# Fitting a minibinder to a SEC-C motif protein from Algoriella

A surface that mixes aromatic rings with acidic side chains poses an awkward problem: a binder must cover the nonpolar parts while leaving each polar group either water or a partner. The target here, a SEC-C motif-containing protein from Algoriella, offers such a site across its helices, strands and loops.

Target sequence: MNCPCCSGKPYENCCEPFHLAKENPENPEQLMRSRYTAFAKVLTDYLVETTHFSTQKLHDAKDIENWAKSNKWLKLEIVFAKDDKVRFRAFYQDQKGDIYEHDELSTFKKENGKWFYLDGEFY

Starting 65-residue minibinder: LREFLEELERVGNPEFIERFERFRAKKFKTKTERNEAVYEFADIIAAGGHEELANLFKLNFLQFF

Modelled complex:
Amino acid sequence: MNCPCCSGKPYENCCEPFHLAKENPENPEQLMRSRYTAFAKVLTDYLVETTHFSTQKLHDAKDIENWAKSNKWLKLEIVFAKDDKVRFRAFYQDQKGDIYEHDELSTFKKENGKWFYLDGEFY
Amino acid sequence: LREFLEELERVGNPEFIERFERFRAKKFKTKTERNEAVYEFADIIAAGGHEELANLFKLNFLQFF
């Protein structure tokens, strides 16, 4: 099946190795795609584990699970990825059928050889 | 969103209504700033004994991406 992150690759050849901890994302874009796919698949532990410790308390696992389950994840567009930043648009639909576009410039941080999501700015 | 607004009106607490209007009017630059405000207000709602309203608020206004 095509990966939910819209890379055009099958899930098993795109984000699955990261979700199974067989590999670590090599850059912020790979991490971003894997986190989007984790929302679509409700992989809550992965989302908590890939959030930088300094912001983790604002990312409660139960709230993440509820949010991910309450939405249908439609599309991810990567606008650009450079250095420690990714600009993206995520499209999703709530249970009432309303469609949202989330446009964010995300910042990531590399610690001990691994990338973590740090924070995002709204656009 | 509709469910939250209906429950907010049903509870009818003037302070909750005023705080929600302030929250809605504020322009947040970052997700950290927004989620901090969401958790702060949700805690106030829950402390007032309205856990369902607090959960509806979090569901509609937290963003984790």

Nothing here is measured in a lab; the structures and the effect of every swap are computed predictions. Each trial modifies the baseline, meaning the best design so far, and is compared with it. Target residues are always identified as such, and all others belong to the binder.

## The loop before helix 3 and the C-terminal tail

In trial 1, Phe28Leu seems to help predicted binding. The starting design has no reliable placement on the target, whereas this variant settles into one, with Leu28, in the loop before helix 3, just grazing target Phe122. So faint a contact does not explain the gain. Leu28 is carried forward.

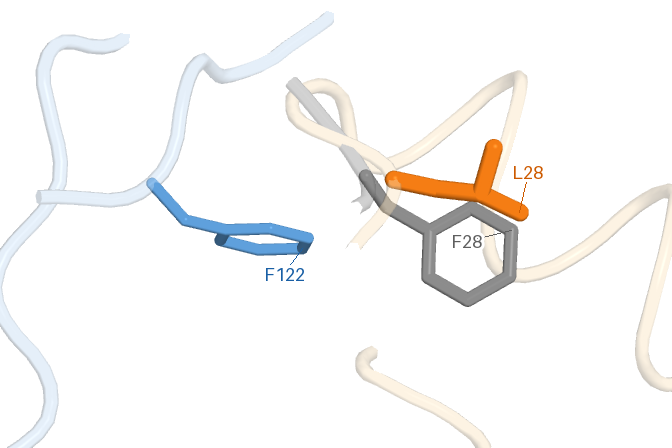
Phe28Leu beside target Phe122, with the old side chain in gray, the new one in orange and target residues in blue. Throughout, dashed lines are the polar contacts of just the one model drawn; the discussion ignores those that don't recur across predictions.

For this binder, Arg2Ile/Thr32Pro/Glu36Asp/Phe65His in trial 2 is predicted to hinder binding severely. The complex no longer has a dependable arrangement. In the baseline, Phe65 sits in a largely nonpolar pocket that includes target Met32, Phe39, Trp67 and Phe88, and Thr32 hydrogen-bonds to target Asp119 through both backbone and side chain. Arg2 and Glu36 make only marginal contact.

Histidine brings polarity to that pocket, while proline removes both a hydroxyl and a backbone NH. Either could be costly, but the trial cannot separate them. The baseline stays.

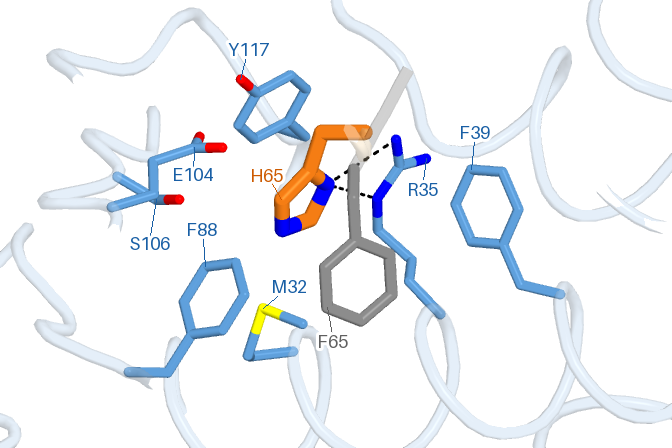
Phe65His among target residues including Met32, Phe39, Phe88 and Tyr117.

With Gln63Arg in trial 3, modelled affinity improves over the baseline. Gln63, in the tail, hydrogen-bonds to target His102 and rests against target Phe122. Arginine gives up the hydrogen bond and lies against target Trp67, His102 and Phe122. Its long chain and flat guanidinium group plausibly suit this cluster of rings. Arg63 is kept.

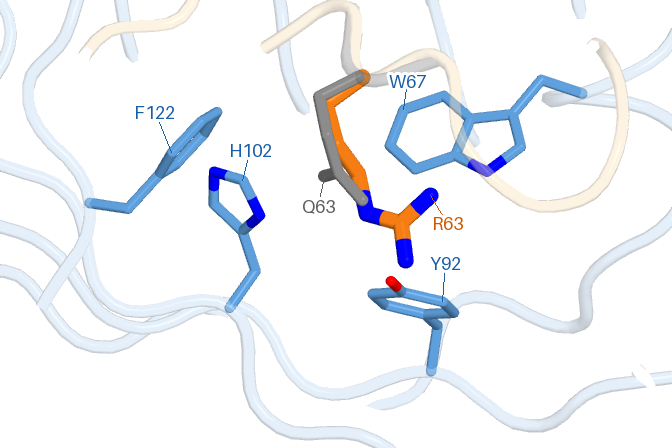
Gln63Arg with target Trp67, Tyr92, His102 and Phe122.

## Along the target's last strand

When introduced in trial 4, Lys31Val greatly improves predicted binding. Lys31, at the start of helix 3, looks well connected: it forms a salt bridge with target Glu104, hydrogen-bonds to target Tyr117, and touches target His59 and Phe122. Valine keeps the backbone-to-backbone hydrogen bond with target Gly120 and sits against target Gly120 and Phe122.

The lysine's polar side-chain contacts disappear, as do Phe65's contact with target Tyr36 and its backbone bond to target Tyr117. One reading is that confining a flexible, charged lysine costs more than its partners repay, whereas compact valine fits the strand cheaply. Val31 joins the baseline.

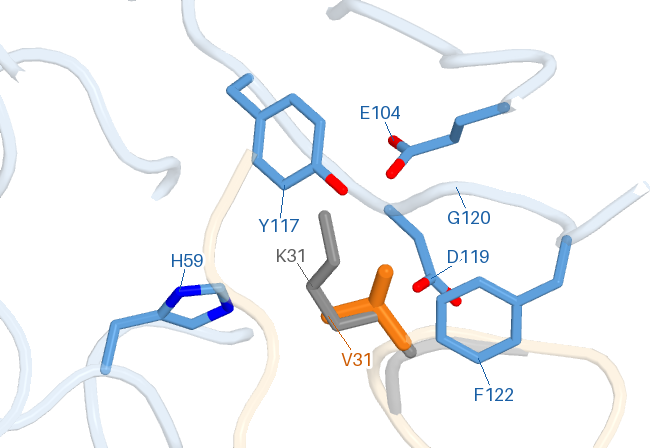
Lys31Val with target His59, Glu104, Tyr117, Gly120 and Phe122.

Given the reversal Leu28Phe, the trial 5 variant is expected to fall short of the baseline in binding. Either side chain only brushes target Phe122. Elsewhere, Tyr39 gains contact with target Asp60 and Arg63 loses target His102, so the effect may be indirect. Leu28 stays.

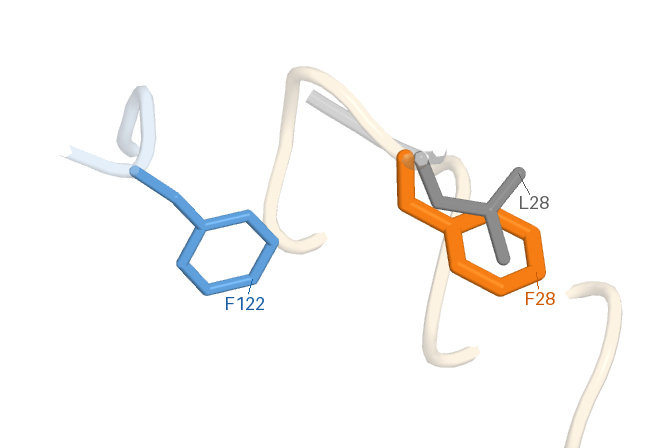
Leu28Phe next to target Phe122.

In trial 6, Ile17Ala/Leu28Tyr/Glu40Asp/Asn55Asp appears to hurt computed binding. Tyr28 skims target Phe122 as leucine does, and the other positions have no lasting target contact before or after. The contacts leave the loss unexplained, though a ring at 28 or less stable binder helices might contribute. None of these swaps is kept.

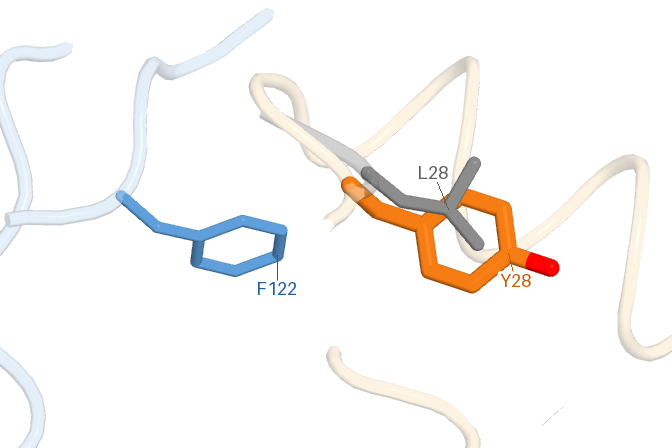
Leu28Tyr next to target Phe122.

## Around target Asp63 and Trp67

In trial 7, Lys29Leu/Tyr39Arg/Arg63Met/Phe64His hinders binding in the prediction. Position 29 keeps its backbone pairing with target Phe122, and Met63 lies against target Trp67, His102 and Phe122. Tyr39's hydrogen bonds to target Asp63 and the target Asp60 backbone give way to Arg39's salt bridge with that same Asp63 and a bond to the target Leu58 backbone. Lys58 meanwhile stops packing against target Asp63.

His64 adds hydrogen bonds to target Arg35 and His59, but puts a polar ring against target Phe39, Ile64 and Trp67, where phenylalanine may be the better match. No single swap can be blamed, and the baseline is unchanged.

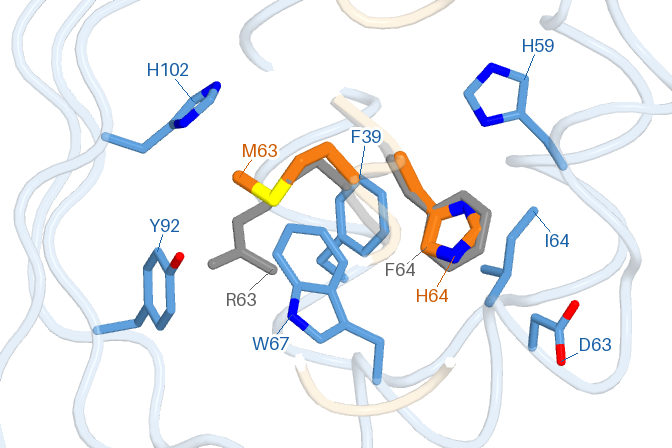
Phe64His and Arg63Met with target Phe39, His59, Ile64, Trp67 and His102.

With Leu28Ile/Lys58Phe/Leu59Gln/Phe64Tyr in trial 8, predicted affinity drops far below the baseline. Ile28 and Tyr64 keep their predecessors' neighbours. The clearer change is on helix 4, where position 58 loses its salt bridge with target Asp63 and position 59 leaves target Asn66. Tyr39 also loses its bond to the target Asp60 backbone. Releasing helix 4 is a likely cause, although burying the Tyr64 hydroxyl could also cost something. The swaps are dropped.

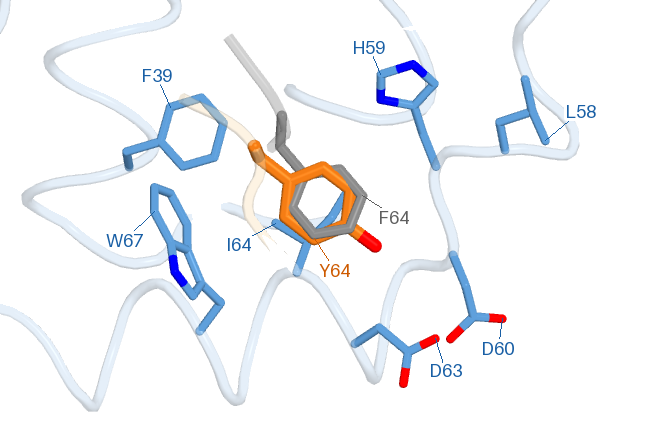
Phe64Tyr with target Phe39, His59, Asp63, Ile64 and Trp67.

Introducing Glu36Asp/Tyr39Phe/Leu59Ala/Phe64Ser in trial 9 badly impairs modelled binding. Every swap removes something. Asp36 hardly reaches target Leu58, Phe39 lacks the hydroxyl for bonding to target Asp60 and Asp63, and Ala59 loses target Asn66. Ser64 only grazes the hollow that phenylalanine fills between target Phe39, His59 and Trp67. Lost packing and lost hydrogen bonds probably add up, and the baseline stands.

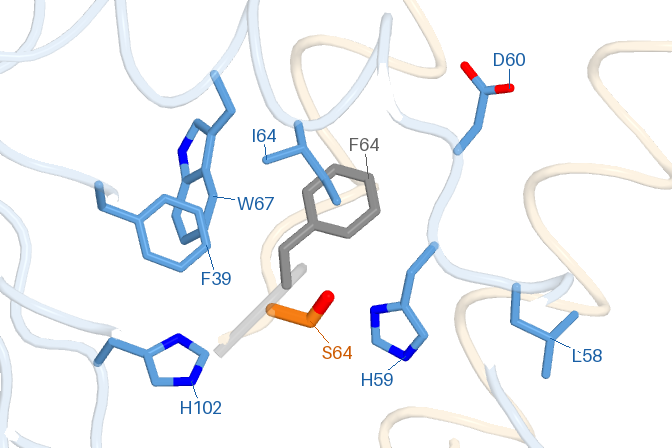
Phe64Ser with target Phe39, His59, Ile64, Trp67 and His102.

## Helix 3 and the rim of the interface

Given Arg10Lys/Arg19Ser/Arg22Lys/Val31Ser, the trial 10 variant is expected to bind far less well than the baseline. Of these positions, only 31 steadily touches the target. Serine keeps the backbone bond to target Gly120 and adds one to target Asp119, but no longer packs against that glycine. Arg63 shifts from target Phe122 toward target Trp67 and Tyr92.

Together with trial 4, this suggests that position 31 prefers a nonpolar side chain, and that smallness is not enough. The arginine swaps could also matter through the binder's fold or charge. Val31 stays.

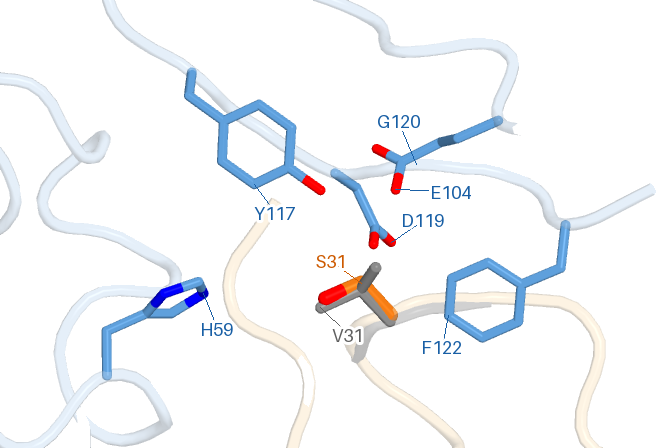
Val31Ser with target Tyr117, Asp119, Gly120 and Phe122.

In trial 11, Leu28Phe/Arg34Leu/Ala46Ile/Leu62Ala seems to help modelled binding. Leu34 takes over arginine's contact with target Phe122, offering it an uncharged surface. Ala62 gives up leucine's contact with target Asp63 and just reaches target Trp67, while position 46 stays off the interface. Tyr39 gains target Asp60, and Arg63 trades target Phe122 for target Trp67.

Phe28, still only grazing target Phe122, is unfavorable alone in trial 5, so the other swaps presumably outweigh or remove its cost. All four are carried forward.

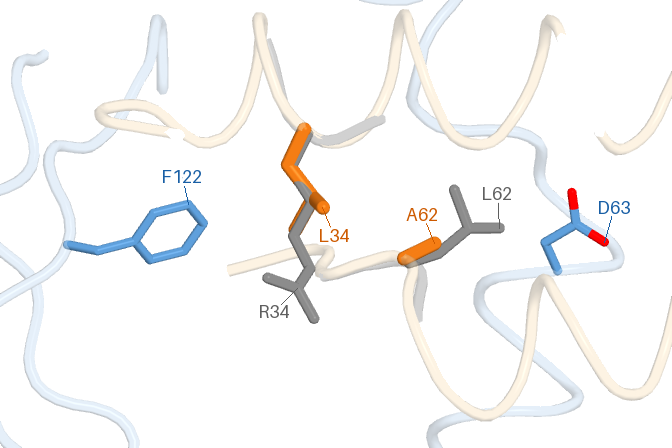
Arg34Leu and Leu62Ala with target Asp63 and Phe122.

## The aromatic pocket and its surroundings

In trial 12, Arg63Gln is predicted to hinder binding. Glutamine keeps the contacts with target Trp67 and His102, and even adds target Phe122 and a hydrogen bond to the histidine. Next door, however, Phe64 loses its backbone bond to target Arg35. The result agrees with trial 3 and hints that arginine helps seat the tail as a whole. Arg63 stays.

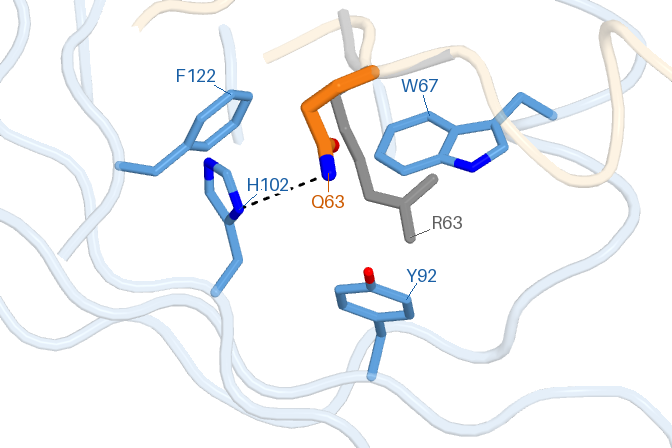
Arg63Gln with target Trp67, Tyr92, His102 and Phe122.

With Arg63Asn in trial 13, computed affinity is sharply diminished against the baseline. Asparagine hydrogen-bonds to target Glu104 and touches target Phe122, but loses target Trp67 and His102. Phe64 loses both its bond to target Arg35 and its contact with target Phe39. The shorter amide apparently cannot span the rings and unsettles its neighbour, so arginine is retained.

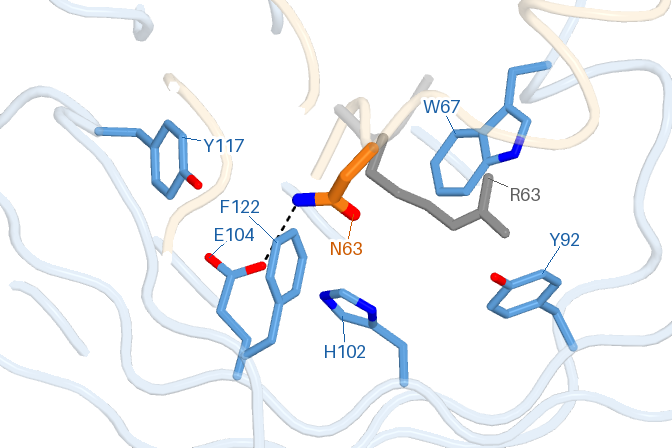
Arg63Asn with target Trp67, His102, Glu104 and Phe122.

When introduced in trial 14, Arg2Tyr/Phe65Met improves predicted binding. Arg2 holds a positive charge near target Lys96, and tyrosine removes that likely repulsion while scarcely touching the lysine. Met65 fills the pocket of target Phe39, Trp67, Trp73, Phe88, Ala90 and His102. It keeps the backbone bond to target Tyr117 seen in the current baseline but loses target Tyr92, and Arg63 regains target Phe122. Charge relief, a more adaptable pocket residue, or both could be responsible. Both swaps are kept.

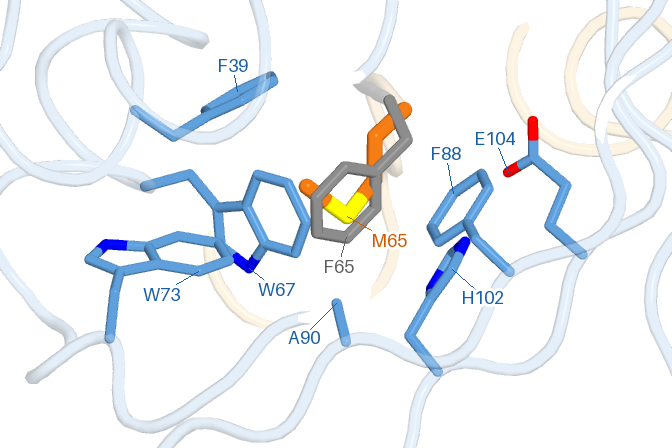
Phe65Met with target Phe39, Trp67, Trp73, Phe88, Ala90 and His102.

Given Phe28Tyr, the trial 15 variant is expected to bind about as well as the baseline. Both rings are at the very limit of contact with target Phe122, so the added hydroxyl probably remains in water. The baseline keeps Phe28.

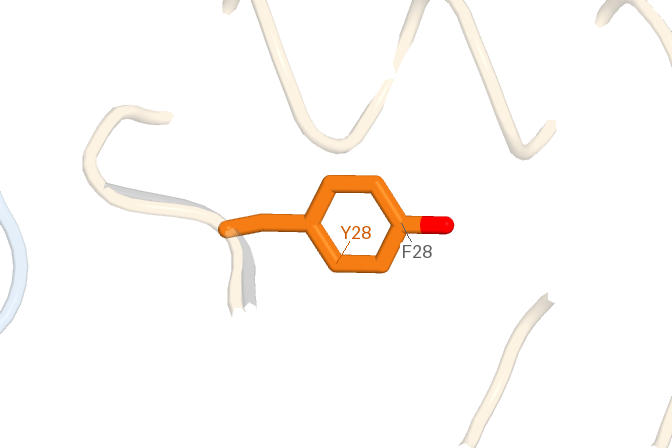
Phe28Tyr, with no target residue near enough to be drawn.

In trial 16, Ala62Leu/Met65Phe appears to hurt predicted binding. Leu62 returns to target Asp63. Phe65 occupies the pocket and also reaches target Met32, but its backbone bond moves from target Tyr117 to target Arg35. Phe64 loses its own bond to that arginine, and Tyr39 stops packing against target Asp60. The bulkier pair may shift the tail, though neither swap is tested alone. Ala62 and Met65 stay.

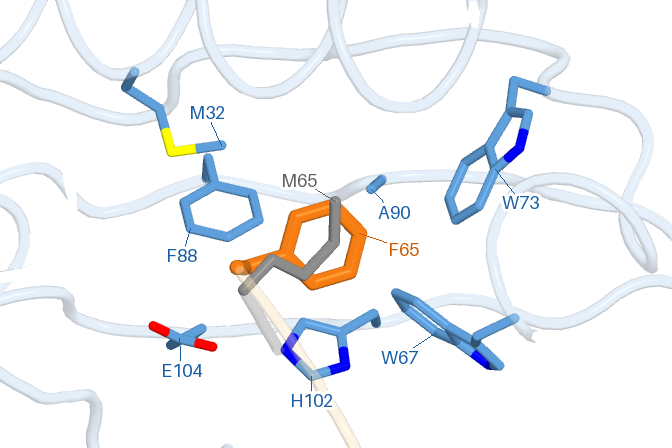
Met65Phe with target Met32, Trp67, Trp73, Phe88 and His102.

## The interface as a whole

The best design is the one from trial 14, which is predicted to bind far better than the start and has a confidently modelled interface. It carries Arg2Tyr/Lys31Val/Arg34Leu/Ala46Ile/Leu62Ala/Gln63Arg/Phe65Met.

Its sequence: LYEFLEELERVGNPEFIERFERFRAKKFKTVTELNEAVYEFADIIIAGGHEELANLFKLNFARFM

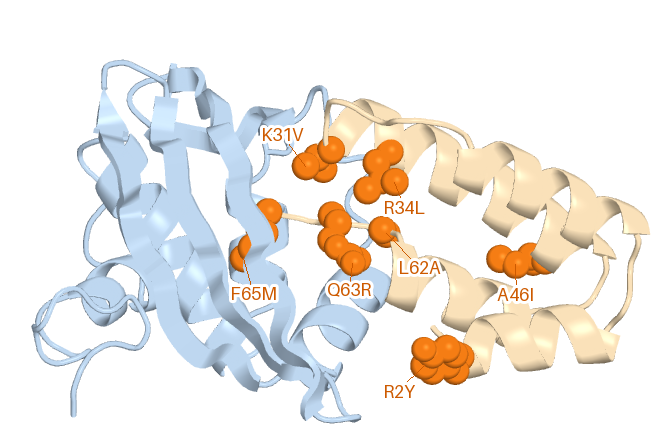
The final complex, with the target in pale blue, the binder in pale orange and side chains that differ from the start as orange spheres.

The predictions favor a tail that covers the target's aromatic cluster: arginine at 63 across target Trp67 and His102, phenylalanine at 64, and a nonpolar pocket residue such as methionine at 65. Along the target's last strand, they favor compact, nonpolar valine at 31, amid backbone hydrogen bonds from positions 29, 31 and 32. The best model also holds target Asp63 with the Tyr39 hydroxyl and the Lys58 charge, with Leu59 packed nearby. Of these preferences, only those at 31 and 63 rest on single swaps.

The predictions argue against lysine at 31 and amide side chains at 63, even though these make attractive polar contacts. More tentatively, they disfavor small or polar residues at 64, histidine at 65, bulk at 62, a positive charge near target Lys96, and removing the partners of target Asp63.